# Shaping a minibinder against a DUF86 protein

The surface covered by this binder is a patch of helices and a connecting loop on a DUF86 domain-containing protein from Actinomycetes. Much of the helical part is nonpolar, with charged residues scattered around it, while the loop mixes aromatic, aliphatic and polar side chains.

Target sequence: MNVNRDVVHERLRLMRDLLTDLDEIGQVTVERLGADRIIRHAIERIVTQLVDLSVSINSHIVAATRGEVPRTYRESFGALAAVGAISTDLAQELAPSAGLRNVLTHEYVTIDLSIVARAVPLAHTGFRQYVVEVARYLLAG

Starting minibinder, 65 residues: MKSKKKKKKKIKLKKIFLKSFRKTVEEIKKEHKKEGMTKEEMLRRIEERLYDLYWIFLWFLKSID

Computed backbone of the complex, before any changes:
């Protein structure tokens, strides 16, 4: 079973656009999230889309390579590392983002903004590295 | 010197998440009363959301190290 490189590259392109949007937004503080609803909505949408796109890529590559689809978002990162597309350390770093995605989609109004503010730089750094490693994997294959 | 800063960050992080855990439980209890959900549904929803918060807590904790 073969990886559809065009589909993965298009999703990586969308992730790069989202990461660029984070760069342009700049530093995200609790004060800024509380004062600026447009920035708050943009940040939460960007983070959830990064997780959804990465999980979509994870599932596609794992299914094409091993014939099985990971059962959960969190497990999909470890499964991707198992096929060699990203490092084990990166998979462990990014797996918790599945929990953040769930919190942002189900408890948007009640979430502590300090959790959102702290998550943004971690997601930015981790998903930038994810894009690099997956793109490298596709070139090697 | 760096170790003391890491310990202070971890203590602050624990306080943030303990507050978030309590707030989550309180909000779901309000939903239970208002929406008429069963006690089983309330407990399941609490468990699911606390697990999500717990994994985020571990993520932030690891980033301090």
């Amino acid at each position: 079973m073969n990886v559809n490189r065009d589909v993965v590259h298009e999703r990586l392109r969308l992730m790069r656009d989202l990461l660029t949007d984070l760069d342009e937004i700049g530093q995200v503080t609790v004060e800024r999230l509380g004062a600026d609803r447009i920035i708050r909505h943009a940040i939460e949408r960007i983070v959830t889309q990064l997780v959804d796109l990465s999980v979509s890529i994870n599932s596609h590559i794992v299914a094409a390579t091993r014939g099985e689809v990971p059962r959960t978002y969190r497990e999909s990162f470890g499964a991707l590392a198992a096929v060699g597309a990203i490092s084990t350390d990166l998979a462990q770093e990014l797996a918790p983002s599945a929990g953040l995605r769930n919190v942002l989609t189900h408890e948007y109004v009640t979430i502590d903004l300090s959790i959102v503010a702290r998550a943004v730089p971690l997601a930015h750094t981790g998903f930038r590295q994810y894009v690099v490693e997956v793109a490298r994997y596709l070139l090697a294959g | 010197m760096k170790s003391k800063k890491k310990k202070k960050k971890k203590i602050k992080l624990k306080k943030i998440f303990l507050k978030s855990f309590r707030k989550t439980v309180e909000e779901i209890k309000k939903e239970h009363k208002k929406e008429g959900m069963t006690k089983e549904e309330m407990l399941r929803r609490i468990e699911e959301r606390l697990y999500d918060l717990y994994w985020i807590f571990l993520w932030f904790l690891k980033s301090i190290d």

The starting binder met this surface with two helices. The first lay against target Ile115 and Arg118. The second ran across target Pro96, Gly99, Leu100, Val103 and Leu122, and also reached Arg74.

Every structure and every verdict on binding here came from computation, with nothing measured in an experiment. A script chose the replacements, and each design was built on the running best and compared with it.

Design 1. F60D replaced a phenylalanine on the binder's second helix that rested against target Ile115, Arg118, Ala119 and Leu122. Predicted binding was far weaker, and the binder could not be placed reliably. Aspartate might seem a natural partner for the arginine, but a short, charged side chain was probably costly among the nonpolar neighbors.

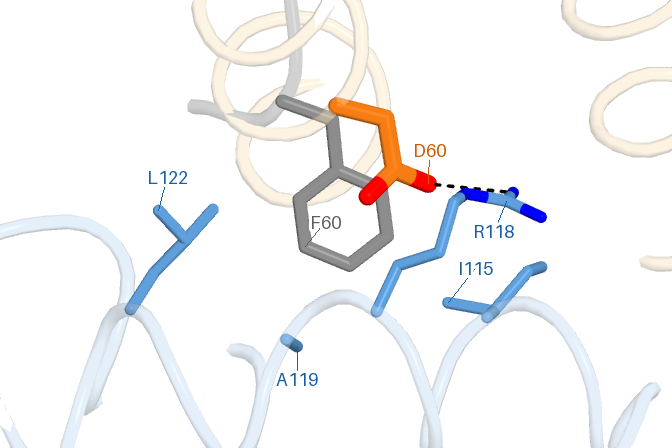
F60D beside target Ile115, Arg118, Ala119 and Leu122, with the old side chain gray, the new one orange and target residues blue. These views use one predicted model apiece and draw its polar contacts as dashes; the text follows the consensus of the predictions, so the two can differ.

Design 2. L13V/F60M changed the same phenylalanine along with binder Leu13, which leaned on target Arg118. The pair was predicted to bind worse. Met60 kept target Ile115, Arg118 and Ala119 but lost Leu122, and Val13 only grazed Arg118, which binder Ile16 now touched. Thinner packing at either position could explain the decline.

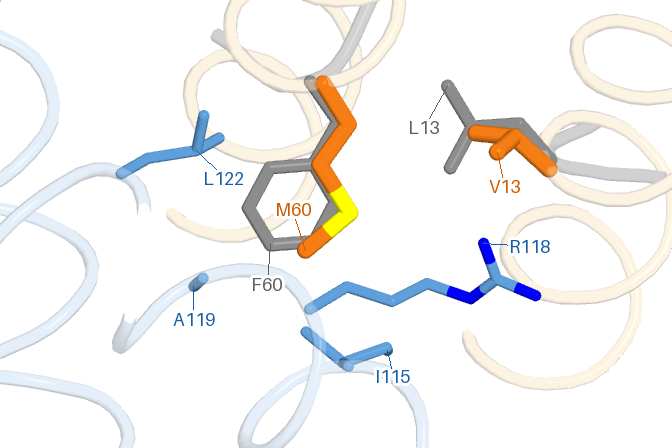
L13V/F60M with target Ile115, Arg118, Ala119 and Leu122.

Design 3. F60W put a larger aromatic ring where binder Phe60 met the target helix around Ile115 and Ala119. Predicted affinity decreased sharply. No dependable model of the complex emerged, so there were no contacts to inspect, though the indole may have been too bulky for the space.

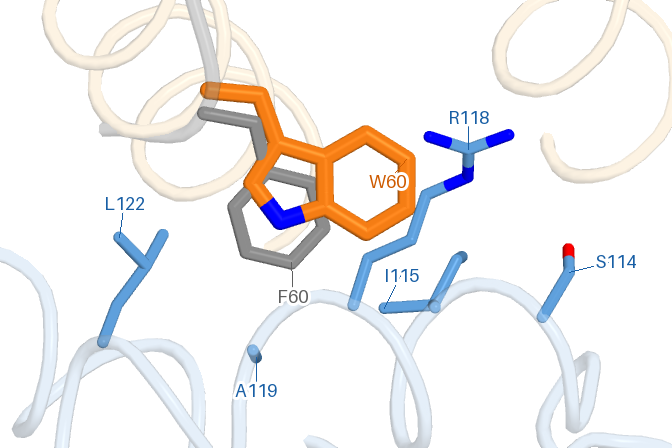
F60W near target Ser114, Ile115, Arg118, Ala119 and Leu122.

Design 4. E31Q/F60Q introduced glutamine at binder Glu31, which had no consistent target partner, and at Phe60, in its largely nonpolar setting. This design was predicted to bind better and became the running best. Gln60 hydrogen-bonded to the backbone of target Ile115 and lay against Arg118, while Gln31 found no lasting contact. A neutral amide reaching the backbone is a plausible reason, although removing the charge at position 31 may also have helped.

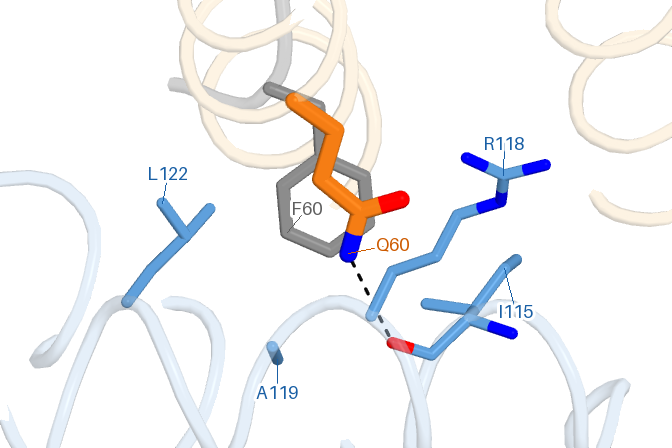
F60Q among target Ile115, Arg118, Ala119 and Leu122.

Design 5. R49D/D52E altered binder Arg49, which touched target His106 and Glu107, and Asp52, which sat on target Gly99 and hydrogen-bonded to Asn102. Predicted binding was much weaker. Glu52 kept those contacts and added a salt bridge to target Arg74, but Asp49 lost hold of the loop. That loss, or a new negative charge near target Glu107, may have outweighed the bridge.

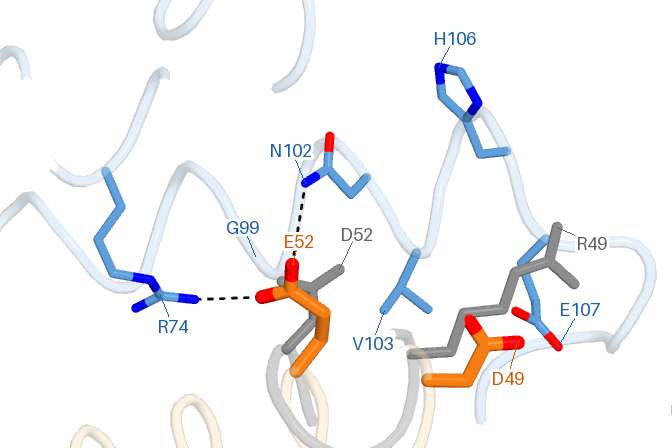
R49D/D52E with target Arg74, Gly99, Asn102, His106 and Glu107.

Design 6. S3K changed a loop serine near the binder's N-terminus that had no regular contact with the target. Predicted affinity was essentially unchanged. The lysine found no partner either, which likely explains the indifference, and it was not carried forward.

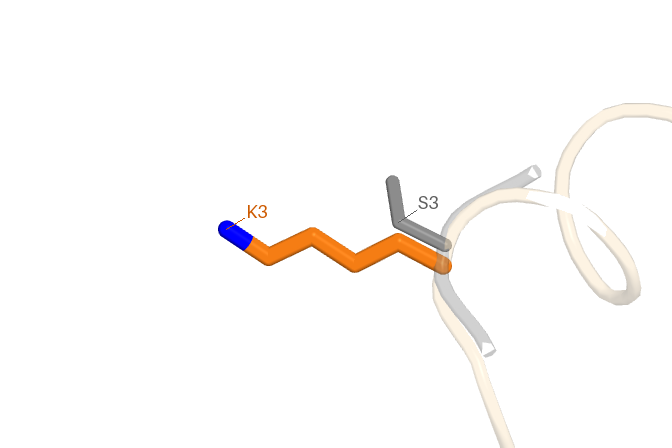
S3K, with no target residue close enough to be drawn.

Design 7. D52L/W55E replaced binder Asp52, the hydrogen-bond partner of target Asn102, and Trp55, which lay against target Arg74. The result was predicted to bind far worse. Leu52 touched target Val103 instead, Glu55 formed a salt bridge with Arg74, and several contacts shifted elsewhere. The new ion pair apparently could not make up for losing the hydrogen bond, the broad tryptophan face, or both.

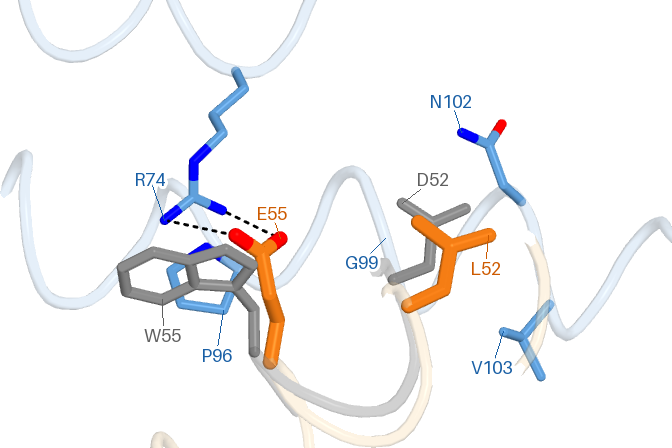
D52L/W55E beside target Arg74, Pro96, Gly99, Asn102 and Val103.

Design 8. F17D swapped a first-helix phenylalanine, nestled against target Ile115, for aspartate. Predicted affinity decreased steeply, and the binder's position became uncertain. An isoleucine side chain offers a carboxylate nothing in return for shedding water, so the ring probably supplied needed hydrophobic cover.

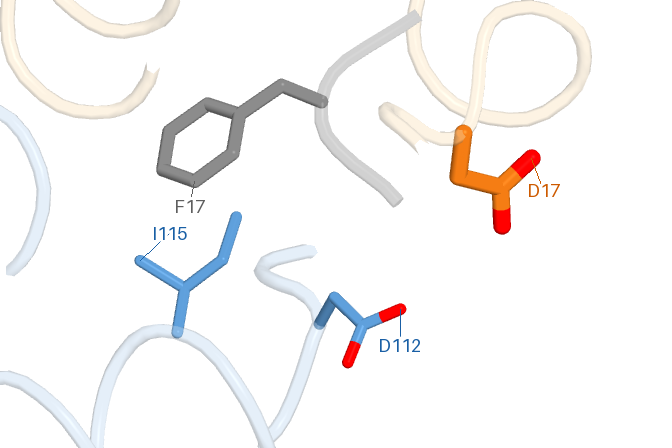
F17D laid onto the earlier design's pose, with target Asp112 and Ile115.

Design 9. F17Y/D52L added a hydroxyl to the binder ring on target Ile115 and removed the aspartate next to target Gly99 and Asn102. Predicted binding was far weaker, with no trustworthy arrangement of the two chains. The hydroxyl may have fitted poorly, but D52L also featured in design 7, and the two effects could not be separated.

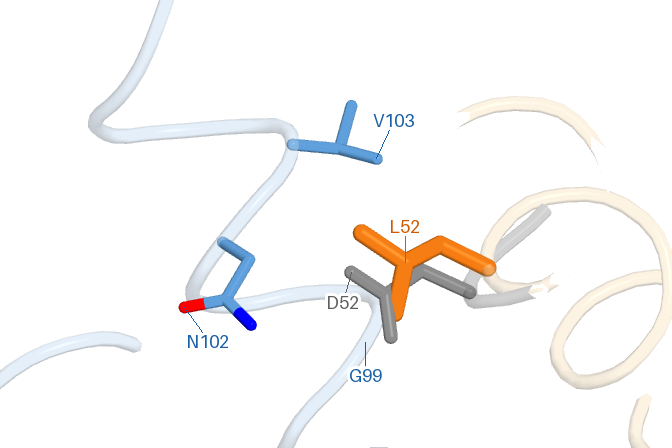
D52L near target Gly99, Asn102 and Val103.

Design 10. Y51E replaced a second-helix tyrosine that rested on target Arg74. Predicted affinity increased, making this the running best. Glu51 formed a salt bridge with that arginine, while binder Glu27 stopped packing against target Thr110. Charge pairing was the likely benefit, and unlike the bridges in designs 5 and 7, this one left binder Arg49, Asp52 and Trp55 in place.

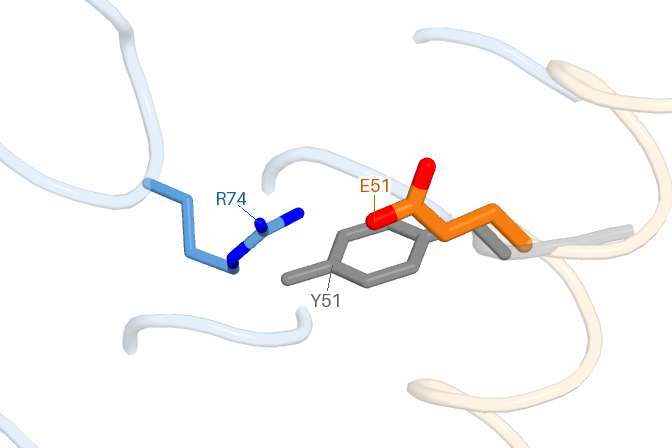
Y51E next to target Arg74.

Design 11. S63M lengthened a small residue near the binder's C-terminus that touched target Leu122. The design was predicted to bind much worse. Methionine touched the same leucine, so the contacts did not explain the drop.

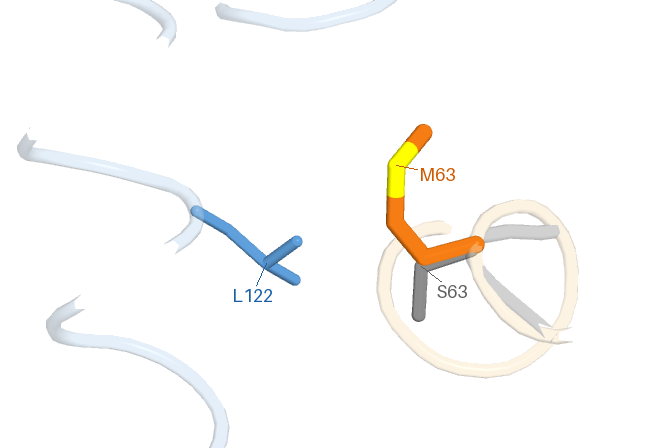
S63M next to target Leu122.

Design 12. E35S/Q60N changed binder Glu35, which brushed target Tyr108, and shortened Gln60, which bonded to the backbone of target Ile115. Predicted affinity decreased greatly. Asn60 still met target Arg118 but lacked the hydrogen bond, Ser35 had no stable partner, and contacts with the target loop rearranged. Asparagine is one methylene shorter than glutamine and may have fallen short of the backbone, though E35S could share the blame.

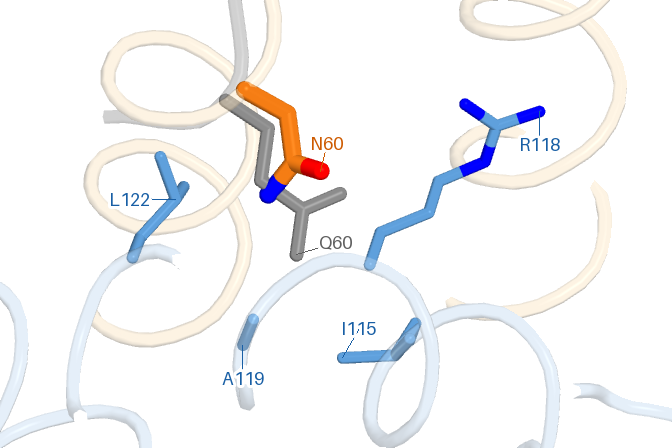
Q60N with target Ile115, Arg118, Ala119 and Leu122.

Design 13. Q60K exchanged the binder glutamine beside target Ile115 and Arg118 for lysine. Predicted binding weakened drastically, and no convincing placement was found. Repulsion from the arginine is one possibility, but since aspartate also fared badly here, the site may dislike burying a charge of either sign.

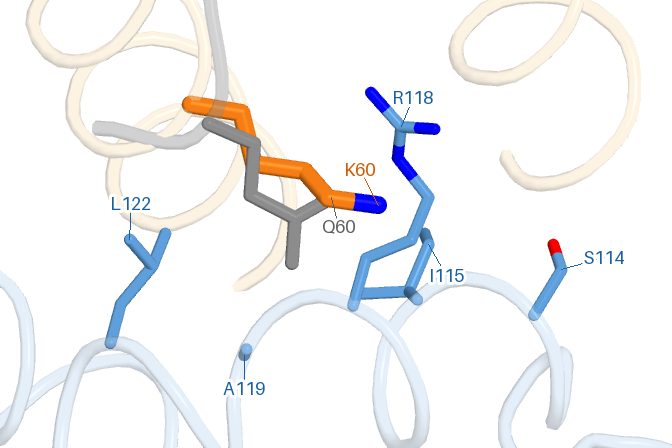
Q60K among target Ser114, Ile115, Arg118, Ala119 and Leu122.

Design 14. W59L replaced binder Trp59, which hydrogen-bonded to the backbone of target Glu93 and spread over Pro96, Ser97, Leu100, Leu122 and Ala123. This version was predicted to bind worse. Leu59 retained only Pro96 and Leu122, and some contacts with the target loop shifted. Leucine has neither the breadth of an indole nor its hydrogen-bond donor, and both probably mattered.

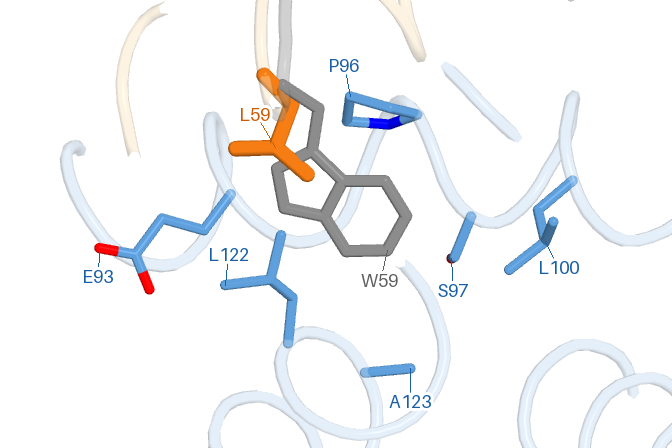
W59L with target Glu93, Pro96, Ser97, Leu100, Leu122 and Ala123.

Design 15. E27R/R49I changed binder Glu27, hydrogen-bonded to the backbone of target Thr110, and Arg49, hydrogen-bonded to target His106. Predicted binding stayed about the same, and neither replacement was kept. Arg27 bonded to the backbone of target Glu107 and touched Tyr108, while Ile49 settled against Tyr108 and Val109. Gains and losses along the loop seem to have canceled out.

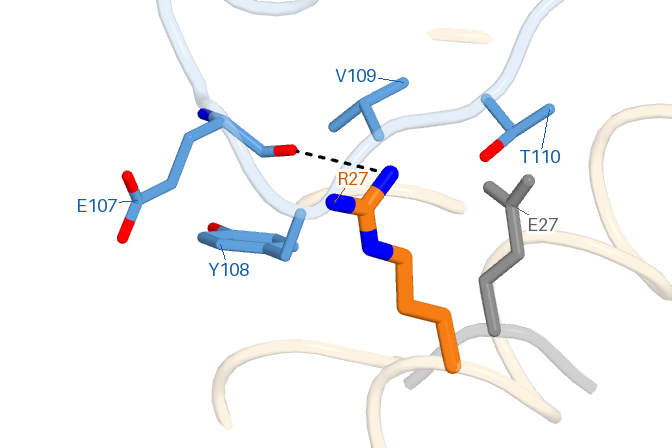
E27R beside target Glu107, Tyr108, Val109 and Thr110.

Design 16. W59Y/S63W altered the binder tryptophan spanning target Pro96 and Leu122, together with the serine that also touched Leu122. Predicted affinity decreased markedly, and the modelled complex was too uncertain to interpret. Given design 11, bulk at position 63 is a reasonable suspect, but the smaller ring at 59 could have contributed.

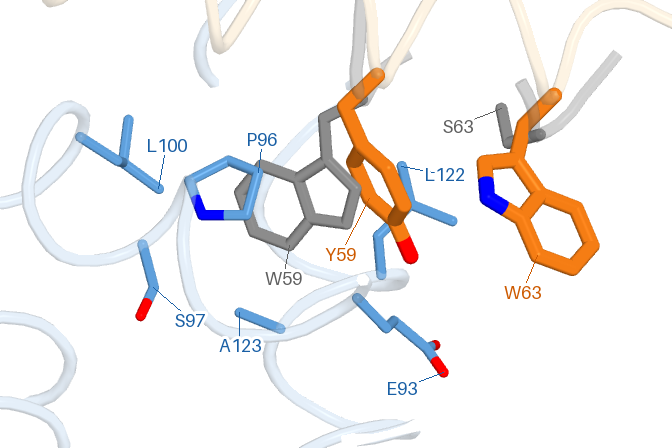
W59Y/S63W near target Glu93, Pro96, Leu100 and Leu122.

Design 17. S20Q/E27G replaced binder Ser20, which scarcely reached target Ile115, and Glu27, which bonded to the backbone of target Thr110. Predicted binding was stronger, and both replacements joined the running best. Gln20 hydrogen-bonded to the backbones of target Thr110 and Asp112 and lay against Ile111 and Ile115, whereas Gly27 only skimmed Tyr108 and Val109. Binder Ile16 gained target Asp112, while Ile28 lost Val109 and Trp59 lost Leu100. The long amide plausibly secured the loop, though neither replacement was tested alone.

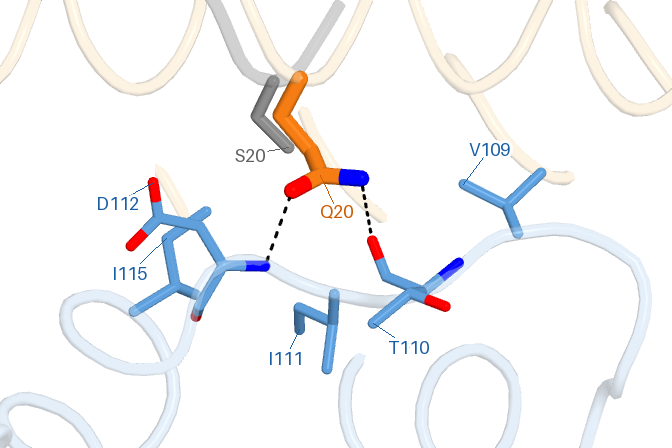
S20Q with target Val109, Thr110, Ile111, Asp112 and Ile115.

Design 18. W59Y, now on its own, replaced the binder tryptophan that bonded to the backbone of target Glu93 and covered Pro96, Ser97, Leu122 and Ala123. Predicted affinity decreased. Tyr59 touched Glu93, Pro96 and Leu122 but gave up the hydrogen bond and the other contacts. Like leucine, it seemed an incomplete substitute for the indole. The milder decline than in design 16 also pointed toward S63W there, although the parent designs differed.

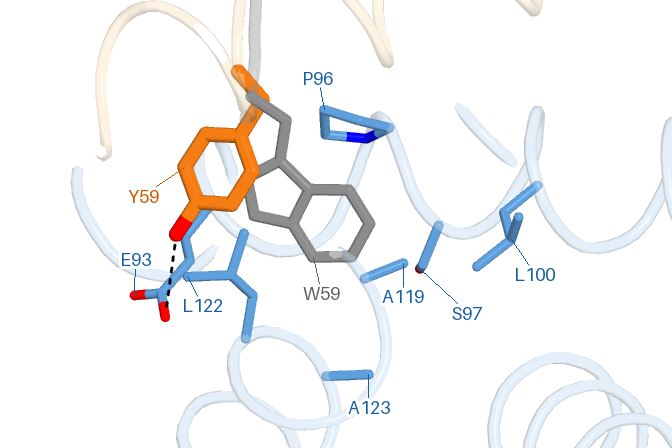
W59Y beside target Glu93, Pro96, Ser97, Leu122 and Ala123.

Design 19. I56Q put an amide in place of binder Ile56, which sat against target Gly99 and Leu100. The design was predicted to bind far worse. Gln56 kept Leu100 and hydrogen-bonded to the backbone of target Pro96, but lost Gly99. The new bond probably did not repay the cost of putting a polar group into this hydrophobic patch.

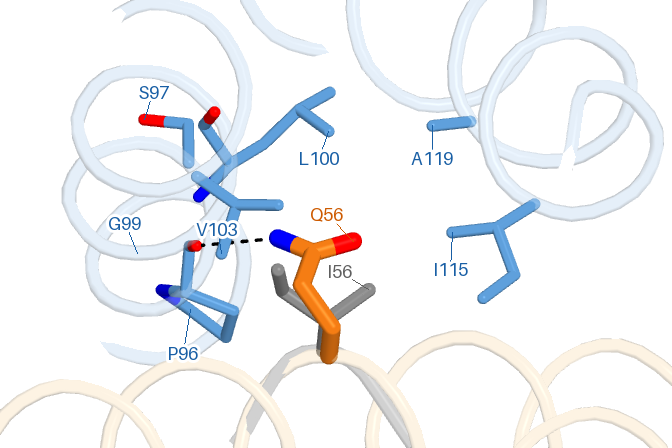
I56Q among target Pro96, Gly99, Leu100 and Val103.

The overall best was design 17, which carried S20Q/E27G/E31Q/Y51E/F60Q. It was predicted to bind far better than the start, and its interface was modelled with confidence.

Final sequence: MKSKKKKKKKIKLKKIFLKQFRKTVEGIKKQHKKEGMTKEEMLRRIEERLEDLYWIFLWQLKSID

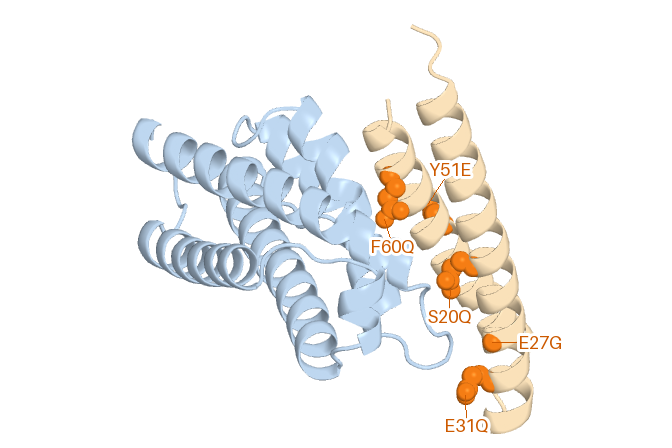
The whole final complex, with the target pale blue, the binder pale orange and side chains that differ from the start as orange spheres.

For this target, the predictions favor a hydrophobic center with well-placed polar groups around it. Single replacements supported phenylalanine at binder position 17 against target Ile115, a nonpolar residue such as isoleucine at 56 over target Gly99 and Leu100, and tryptophan at 59, spanning target Pro96 and Leu122 while bonding to the Glu93 backbone.

Around that center, they favor glutamate at binder position 51 to pair with target Arg74, and glutamines at 20 and 60, long enough to reach the target backbone. Keeping binder Asp52 by target Asn102 and Trp55 by Arg74 also looked useful, though the evidence for these two, as for the glutamines, came from paired replacements.

The predictions argue against a charge or a tryptophan at binder position 60, bulk at 63, smaller side chains at 59, and polar substitutes at 17 or 56. A new salt bridge or hydrogen bond was no guarantee of stronger predicted binding, because each had to be weighed against what the old side chain provided.